# Substitutions in a nanobody directed at an ATP-grasp domain-containing protein

A protein surface that mixes charged side chains, exposed backbone and small hydrophobic patches poses an awkward chemical problem. A binder must cover the nonpolar groups while replacing the hydrogen bonds that the polar groups make with water. The site considered here, on an ATP-grasp domain-containing protein from the Streptomyces griseus group, is such a surface, and the binder is a nanobody of 124 residues. All structures and outcomes below are computed predictions, not measurements.

Target sequence: MTVLAALLRDSRISWLCGVDALFAAENKLVQYRAAEAIGLRVPATFVCADPDYLAAELGEPFVIKPLGPGNFTDGDGVDRVVHTQAVTAQDLAGADLLGAPFLAQKMLTARSHLRVVTVQERAWAAELNADGLPLDWRRAARAHGSFVRSSRWDSVEQDAVRLAQHLQTGFTCQDWIVDSAGPAFVDLNPGGQWLFLPDNMAAQIADSLASWLRGS

Starting nanobody: QVQLQESGGGLVQAGESLRLSCAASGGTSSIRRMGWFRQAPGKEREFVASINWVTGSTYAMDFVKGRFTISRDNSKNTLYLQMNSLKPEDTAVYYCAARRPSLADSLYGYEIYWGQGTQVTVSS

Predicted starting complex, target first:
């Protein structure tokens, strides 16, 4: 049973946007339910809600980000990415987000970002210091090359594997934020990019993927 | 309603140890995380350490590096903080906190419950 079908059968959930937006959110809702079920910190999250309601529930500013991949090619042939943004209710009420559905989340003040790759029972965490970076570190020049392998996040690596296993995925790229209260899970992509990570880490990930594929 | 009762605070000399306990009752089957915070006089409450109540994974802040250990006893719904090599800077009221999913059924809301606090005073 898909997460969307389960949510539609459970009438306790109040929806503020159309069914099409809910379908696009399905993978995020599955991720957040899985993370909650195994006790991970997850920022409070809503889909396509009234701005004043969001401000009351999340505080201001709160974060919005697009559902789905977030990239498109504009009318001039230029590839663009819709980015994660911090907003107030007033900003959101006045904005035309191109009609795109969005997630709204409680804003965490990152001290660092973790990129955690899992392959079967193995995990590799790399850390990027958040000092001087925008909210969405992907927007910062050369941020991809600034991740360093970190051995201090063994517990996050273990929990990242548990999350991947709970979701029955053999390969994941996960984004976590470390704030003043420790690590929080933010996103999981079963087809994410990892080649930008430190060379020895990327080599180990590649070896593990090759080994897994040969055994299938 | 989750209720938290802390114990184990007191007055100790620098270099000594204390173990704080936090007993949880009322609706405890849905607790997902527990942790310790502290508040020194004239300062904001600050996070110390937490434990994932489902998986047992722990996290502690660097300022207690190697000195404090968070743990739990599953059979008693009790959280512990073992505080070794105490320093005068550790003087504070220590608060236990528990987090569980909100019963209001908003997307991924959480309820946080706090204990009353227990005083730890470390004299030089």
């Amino acid at each position: 049973m898909t997460v969307l079908a389960a949510l539609l059968r459970d009438s306790r959930i109040s929806w503020l946007c159309g069914v099409d937006a809910l379908f696009a959110a399905e993978n995020k809702l599955v991720q957040y339910r899985a993370a909650e079920a195994i006790g991970l910190r997850v920022p409070a999250t809503f889909v396509c809600a009234d701005p004043d309601y969001l401000a009351a529930e999340l505080g201001e500013p709160f974060v919005i980000k697009p559902l789905g991949p977030g990239n498109f090619t504009d009318g001039d042939g230029v590839d663009r990415v819709v980015h994660t943004q911090a907003v107030t209710a007033q900003d959101l009420a006045g904005a035309d987000l191109l009609g795109a559905p969005f997630l709204a989340q409680k804003m965490l003040t990152a001290r660092s970002h973790l990129r955690v790759v899992t392959v079967q029972e193995r995990a590799w965490a790399a850390e990027l210091n958040a000092d001087g970076l925008p909210l969405d570190w992907r927007r910062a020049a050369r941020a991809h090359g600034s991740f360093v392998r970190s051995s201090r996040w063994d517990s996050v690596e273990q929990d990242a594997v548990r999350l991947a296993q709970h979701l029955q995925t053999g390969f994941t790229c996960q984004d976590w934020i470390v704030d003043s209260a420790g690590p929080a899970f933010v996103d999981l992509n079963p087809g994410g990019q990892w080649l930008f990570l430190p060379d020895n880490m990327a080599a180990q990930i590649a070896d593990s993927l090759a080994s897994w594929l040969r055994g299938s | 309603q989750v209720q938290l009762q802390e114990s184990g605070g007191g007055l100790v000399q620098a270099g000594e140890s204390l173990r704080l306990s936090c007993a949880a009752s009322g609706g405890t089957s849905s607790i997902r995380r527990m942790g310790w915070f502290r508040q020194a006089p004239g300062k904001e409450r600050e996070f110390v350490a937490s434990i994932n109540w489902v998986t047992g994974s722990t996290y502690a802040m660097d300022f207690v590096k190697g000195r404090f250990t968070i743990s739990r006893d599953n059979s008693k719904n009790t959280l512990y903080l073992q505080m070794n090599s105490l320093k005068p800077e550790d003087t504070a009221v220590y608060y236990c906190a528990a987090r569980r999913p909100s019963l209001a059924d908003s997307l991924y809301g959480y309820e946080i419950y706090w204990g009353q606090g227990t005083q730890v005073t470390v004299s030089s």

Residues are numbered sequentially along each chain, not by an antibody scheme. Each round makes a substitution in the best design so far, initially the starting nanobody.

## Round 1: Tyr59Ile

The binder's Tyr59, in CDR2, lies against target Trp153, Gly182 and Pro183. Predicted binding by the Tyr59Ile variant trails far behind that of the best design so far, and tyrosine stays. The variant cannot be placed reliably on the target. A short, branched side chain may be unable to cover the surface that the ring spans.

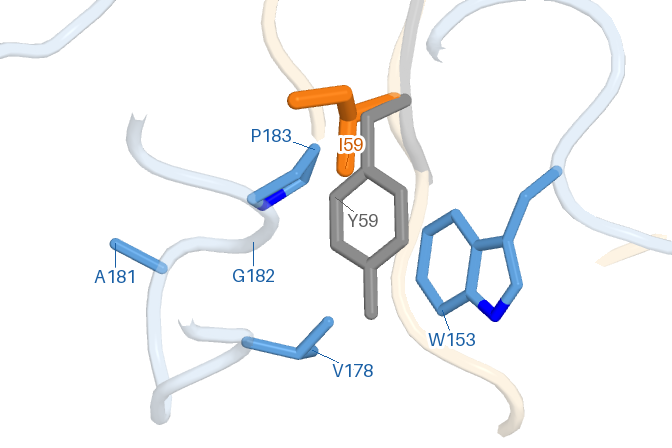
Tyr59Ile laid onto the earlier pose, with the old side chain gray, the new one orange, and target Trp153, Val178, Ala181, Gly182 and Pro183 blue. In every panel, a dashed line is a polar contact in that particular model; the text follows the consensus of the predictions, so the two can differ.

## Round 2: Val54Gln

Val54, in the binder's CDR2, makes a nonpolar contact with target Ile38. With Val54Gln, computed binding deteriorates sharply, and valine is retained. No dependable binding geometry emerges, but a longer, polar side chain plausibly makes a poor partner for isoleucine.

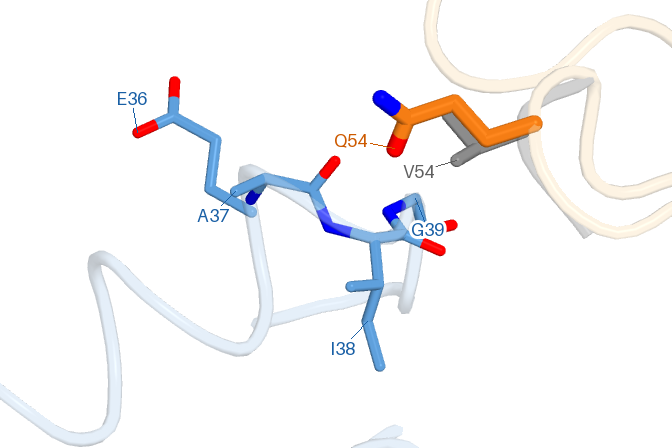
Val54Gln laid onto the earlier pose, beside target Glu36, Ala37, Ile38 and Gly39.

## Round 3: Tyr59Glu

Tyr59Glu puts a carboxylate where the binder's ring meets target Trp153, Gly182 and Pro183. The variant is modelled as a severely compromised binder and is set aside. Its position on the target is uncertain. Loss of the aromatic face is a likely cause, perhaps compounded by the cost of burying a charge.

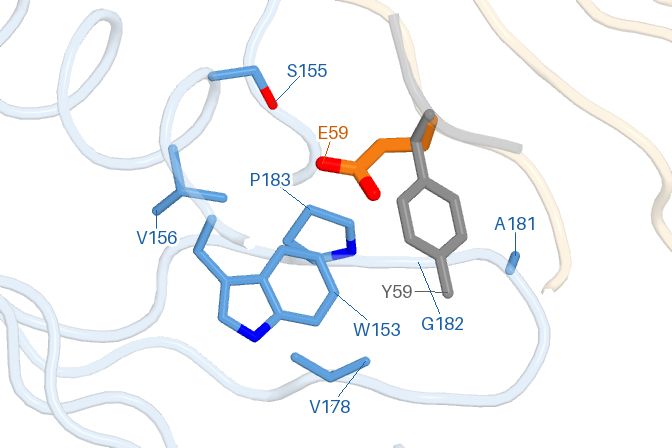
Tyr59Glu laid onto the earlier pose, near target Trp153, Ser155, Val156, Gly182 and Pro183.

## Round 4: Arg32Leu

The binder's Arg32, in CDR1, hydrogen-bonds to the backbone of target Glu36 and rests against Gly39. The Arg32Leu form is predicted to grip the target far less tightly, so arginine remains. New contacts cannot be assigned with confidence. Leucine's side chain cannot donate a hydrogen bond, which may contribute to the loss.

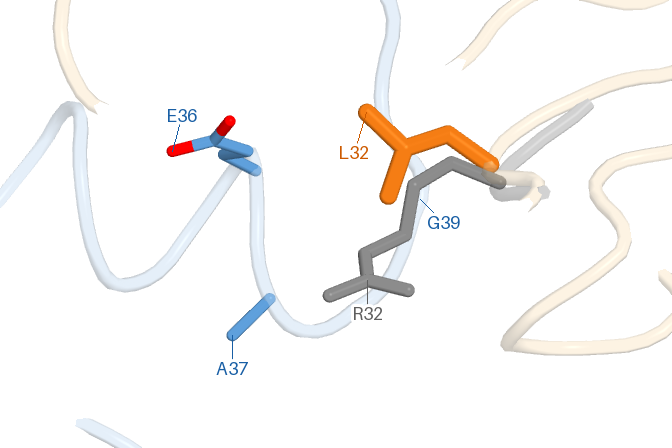
Arg32Leu laid onto the earlier pose, beside target Glu36, Ala37 and Gly39.

## Round 5: Ser57Asp

Ser57, in the binder's CDR2, hydrogen-bonds to target Asp159 and Arg162. Ser57Asp is predicted to be strongly affinity-lowering and is not kept. The model yields no trustworthy complex. Aspartate could in principle pair with Arg162, but repulsion from Asp159 probably outweighs this, whereas a neutral hydroxyl can serve both partners.

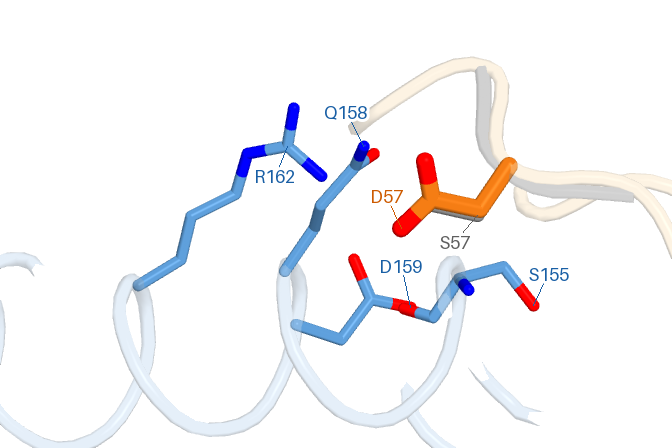
Ser57Asp laid onto the earlier pose, facing target Ser155, Gln158, Asp159 and Arg162.

## Round 6: Tyr59His

Tyr59His exchanges the binder's ring against target Trp153, Gly182 and Pro183 for a smaller, more polar one. Modelled binding falls far short of that of the best design so far, and tyrosine again stays. The variant has no reliable placement. Together with isoleucine and glutamate, it suggests that tyrosine's size and shape matter, and that aromaticity alone is insufficient.

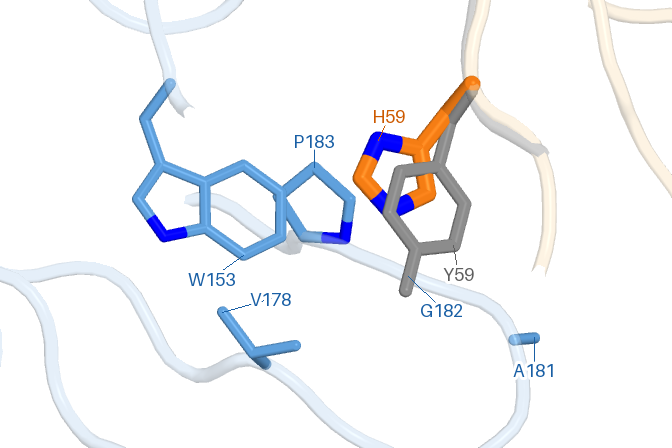
Tyr59His laid onto the earlier pose, near target Trp153, Val178, Ala181, Gly182 and Pro183.

## Round 7: Val54Glu

Val54Glu introduces a charge where the binder touches target Ile38. Predicted binding deteriorates greatly, and the substitution is dropped. The bound arrangement is unresolved. Since neutral glutamine also fares badly, added length or polarity is a likelier cause than charge alone.

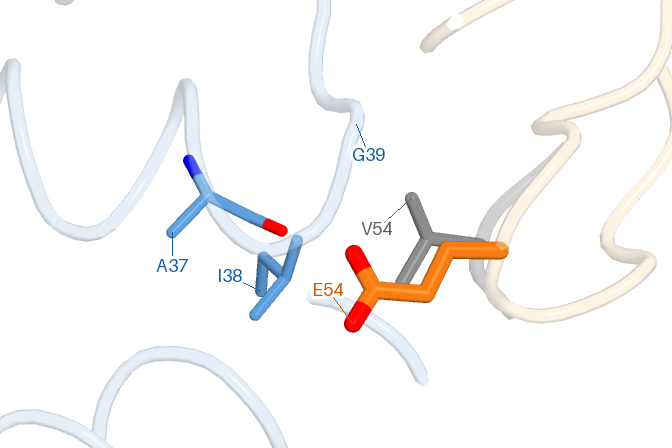
Val54Glu laid onto the earlier pose, beside target Ala37, Ile38 and Gly39.

## Round 8: Arg32Asn

Arg32Asn places a short amide where the binder's arginine reaches target Gly39 and the Glu36 backbone. The variant is computed to be a compromised binder, though less so than the leucine variant, and is not retained. Its contacts are uncertain. Asparagine can donate hydrogen bonds, unlike leucine, but may lack the necessary reach.

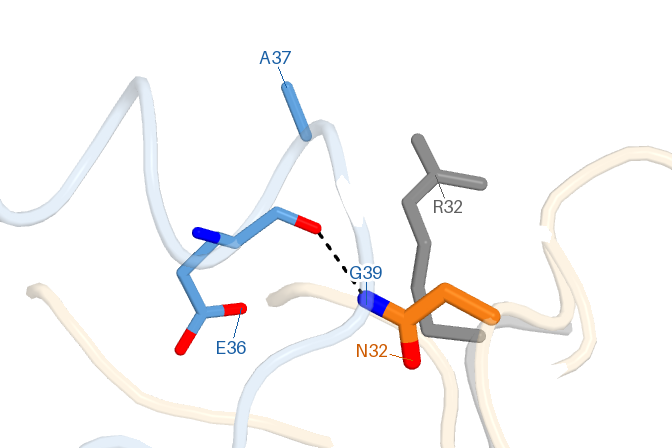
Arg32Asn with target Glu36, Ala37 and Gly39.

## Round 9: Pro101Leu

Pro101, in the binder's CDR3, sits against target Glu36. The Pro101Leu form is expected to hold the target much less tightly, and proline stays. No convincing pose is found. Proline restricts the backbone, so its replacement may unsettle the loop as well as adding bulk.

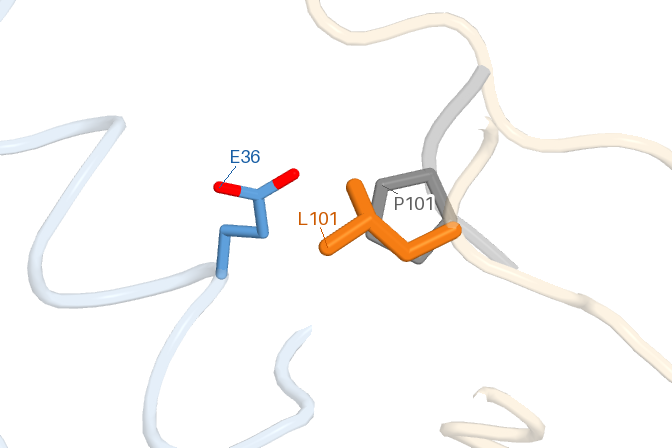
Pro101Leu beside target Glu36.

## Round 10: Leu103Gly

The binder's Leu103, also in CDR3, has no persistent contact with the target. Leu103Gly is predicted to be affinity-enhancing and is carried forward. Glycine makes no lasting contact either, but the interface changes elsewhere. Binder Phe37 and Phe47, both in the framework, gain contact with target Ala181 and Gly182 respectively, and binder Tyr59 trades target Gly182 for Ser155. Hydrogen bonds are lost from binder Ser57 to target Arg162 and from binder Arg99 to the target's Leu40 backbone. The benefit appears indirect, perhaps because a more flexible loop lets the nanobody settle differently.

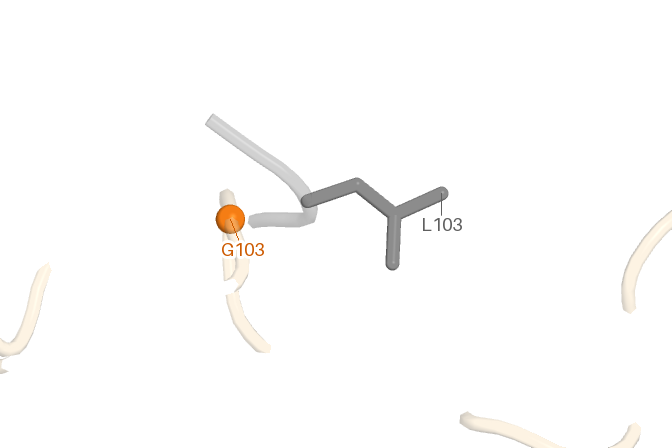
Leu103Gly, with no target residue near enough to be drawn.

## Round 11: Leu107Arg

Leu107, in the binder's CDR3, lies against target Phe46. Predicted binding by the Leu107Arg variant lags far behind that of the best design so far, which is left unchanged. The variant cannot be positioned with confidence, so contacts offer no explanation for the result.

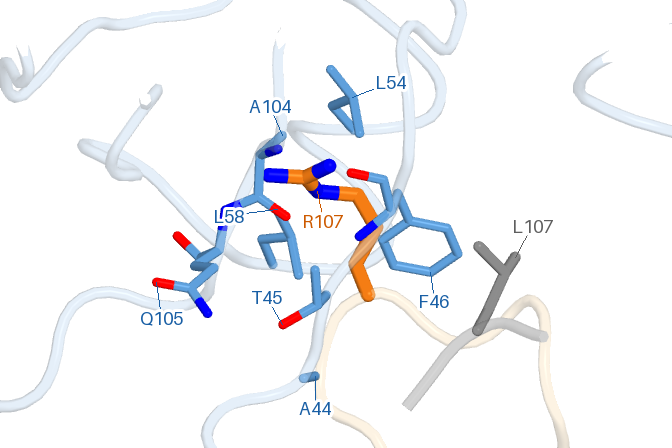
Leu107Arg laid onto the earlier pose, near target Ala44, Thr45, Phe46, Leu54 and Leu58.

## Round 12: Thr58Ile

The binder's Thr58, in CDR2, hydrogen-bonds through its backbone to target Ser155. With Thr58Ile, computed binding improves, and the best design so far becomes Thr58Ile+Leu103Gly. Isoleucine keeps the backbone bond. Binder Asn52 regains a hydrogen bond to the backbone of target Gly39, while binder Arg32 loses a salt bridge that the preceding design makes with target Glu36. These changes do not clearly explain the gain, although isoleucine may steady the local backbone.

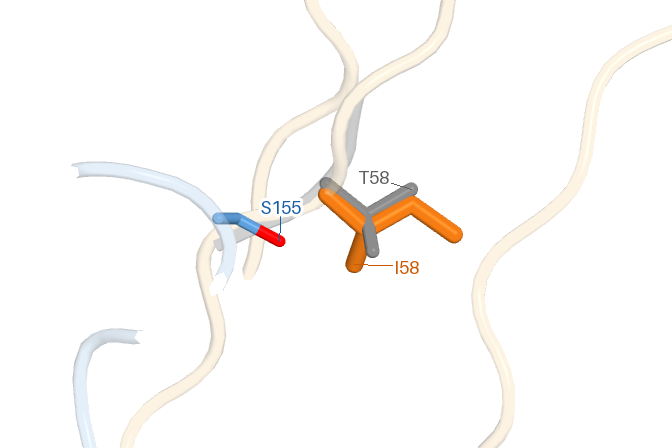
Thr58Ile beside target Ser155.

## Round 13: Gly109Ile

Gly109, in the binder's CDR3, only grazes target Glu36 and Ala44. Gly109Ile behaves in the model as a badly compromised binder, and glycine is kept. The isoleucine contacts target Tyr32, Arg33 and Glu36. Meanwhile binder Arg32 touches target Ala37 and bonds to its backbone, and binder Arg33 forms a salt bridge with target Asp159. These distant changes suggest that the added bulk pushes the nanobody into a less favorable position.

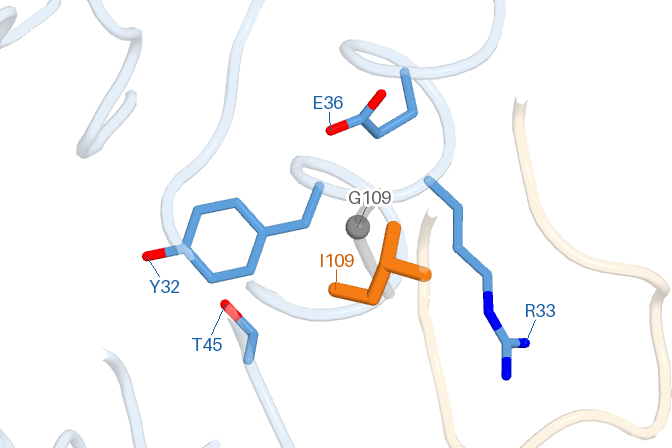
Gly109Ile, with the old binder laid onto the new pose, near target Tyr32, Arg33, Glu36 and Thr45.

## Round 14: Ser106Ile

The binder's Ser106, in CDR3, rests on target Phe46. The Ser106Ile form is predicted to grip the target about as tightly as the best design so far, and serine stays. Isoleucine only brushes Phe46, so its extra nonpolar surface apparently goes unused.

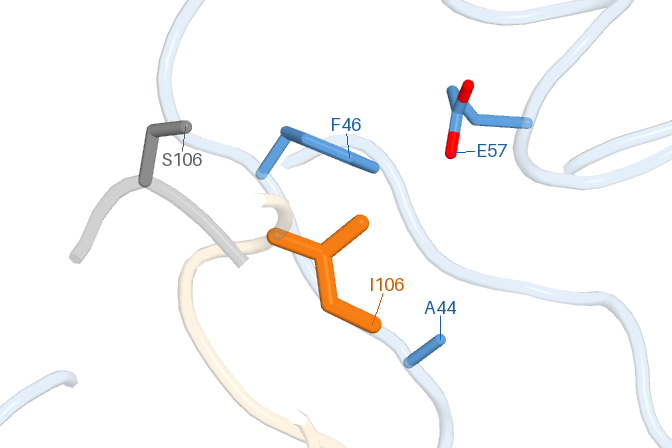
Ser106Ile, with the old binder laid onto the new pose, near target Ala44, Phe46 and Glu57.

## Round 15: Tyr108Phe

Tyr108, in the binder's CDR3, nestles against target Leu29, Tyr32, Arg33 and Thr45 and hydrogen-bonds to that arginine. Tyr108Phe is computed to be roughly affinity-preserving and is not adopted. Phenylalanine loses the hydrogen bond but keeps these neighbors, adds target Glu36, and makes a backbone-to-backbone bond with Thr45. The ring therefore seems to matter more than the hydroxyl.

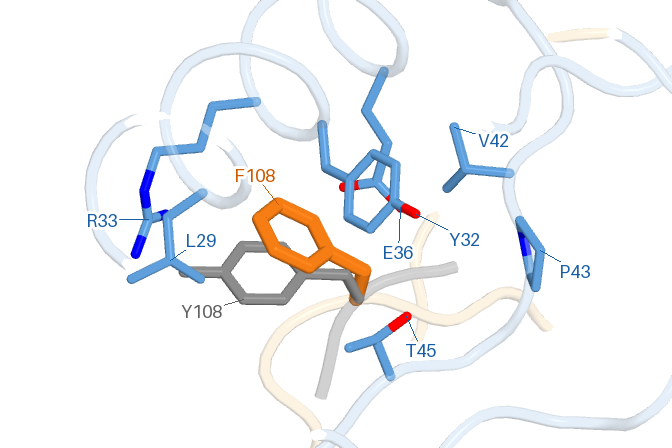
Tyr108Phe among target Leu29, Tyr32, Arg33, Glu36 and Thr45.

## Round 16: Gly109Leu

Gly109Leu adds a side chain where the binder lightly touches target Glu36 and Ala44. Predicted binding trails that of the best design so far by a wide margin, and glycine remains. Leucine meets target Tyr32, Arg33 and Val42. As with isoleucine, binder Arg32 bonds to the target's Ala37 backbone and binder Arg33 pairs with target Asp159. A similar response to differently branched side chains points to bulk as the likely problem.

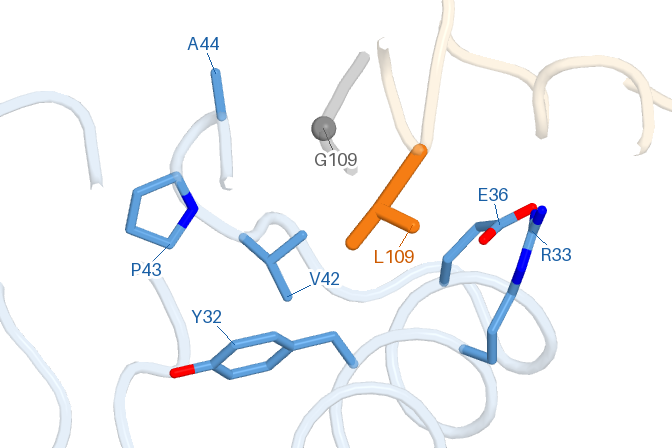
Gly109Leu among target Tyr32, Arg33, Glu36, Val42, Pro43 and Ala44.

## Round 17: Leu107Arg

Leu107Arg is now made in Thr58Ile+Leu103Gly, where the binder's leucine still contacts target Phe46. Modelled binding improves, and the substitution is carried forward. Arginine keeps the Phe46 contact, forms a salt bridge with target Glu57, and bonds through its backbone to target Arg33. The backbone of binder Asp105 also bonds to that target arginine, and binder Tyr110 bonds to the target's Gly39 backbone.

Arginine plausibly suits this spot because it can lie along a ring while reaching an acid. Yet the same substitution fares very poorly in round 11, in a design lacking only Thr58Ile. The contacts do not explain this difference, which may reflect the background or uncertainty in the predictions.

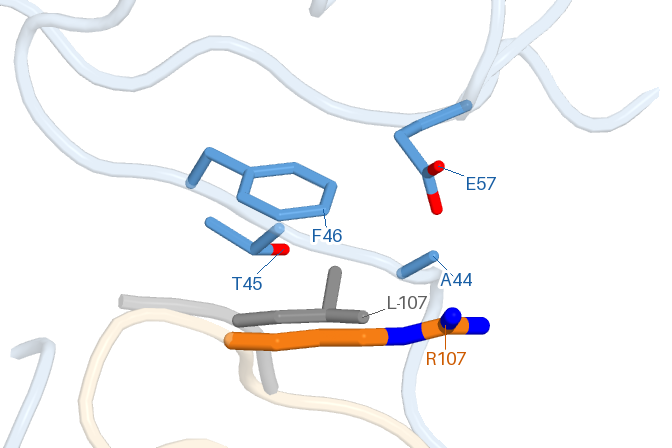
Leu107Arg with target Ala44, Thr45, Phe46 and Glu57.

## Round 18: Thr55Met

The binder's Thr55, in CDR2, touches target Ile38 and Arg162 and hydrogen-bonds to Asp159. Thr55Met is modelled as about equivalent to the best design so far, and threonine is retained. Methionine touches all three residues without the hydrogen bond. Bonds from binder Ser57 to target Arg162 and from binder Lys65 to the target's Arg152 backbone, both present by this stage, are also lost. Broader packing may offset the missing polar contacts.

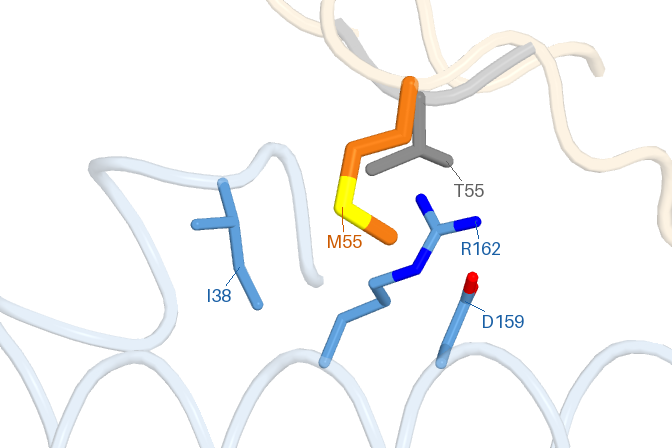
Thr55Met with target Ile38, Asp159 and Arg162.

## The final design: Thr58Ile+Leu103Gly+Leu107Arg

The best design overall is Thr58Ile+Leu103Gly+Leu107Arg. Its interface is modelled with confidence, and its predicted binding is far better than that of the starting nanobody.

Final sequence: QVQLQESGGGLVQAGESLRLSCAASGGTSSIRRMGWFRQAPGKEREFVASINWVTGSIYAMDFVKGRFTISRDNSKNTLYLQMNSLKPEDTAVYYCAARRPSGADSRYGYEIYWGQGTQVTVSS

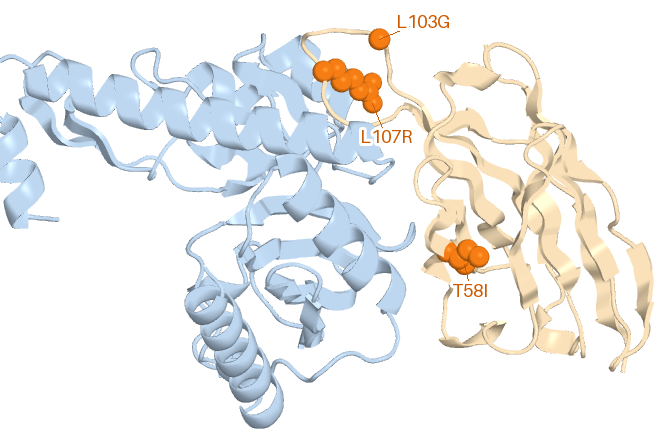
The whole final complex, with the target pale blue, the binder pale orange, and side chains that differ from the start as orange spheres.

## What this target wants from a binder

In CDR2, the predictions favor tyrosine at 59, which in the final design lies against target Ser155, Val156 and Pro183 and hydrogen-bonds to Asp159. They also favor a small hydroxyl at 57 for target Asp159 and Arg162, a compact nonpolar residue at 54 against target Ile38, and isoleucine over threonine at 58. Position 55 accepts threonine or methionine. In the framework, binder Phe37 and Phe47 cover target Ala181 and binder Asp62 pairs with target Arg152, although no substitution tests these contacts.

In CDR3, the predictions favor an aromatic ring at 108, with or without its hydroxyl, and glycine at 103 and 109. Arginine at 107 engages target Phe46 and Glu57, but is favored only in the design carrying Ile58. Position 106 tolerates serine or isoleucine.

The models disfavor long polar residues at binder position 54, aspartate at 57, isoleucine, glutamate or histidine at 59, and bulky aliphatic residues at 109, even though the last of these add contacts. They also argue for keeping binder Arg32 and Pro101, whose tested replacements weaken predicted binding in the starting design, although neither is among the final contacts.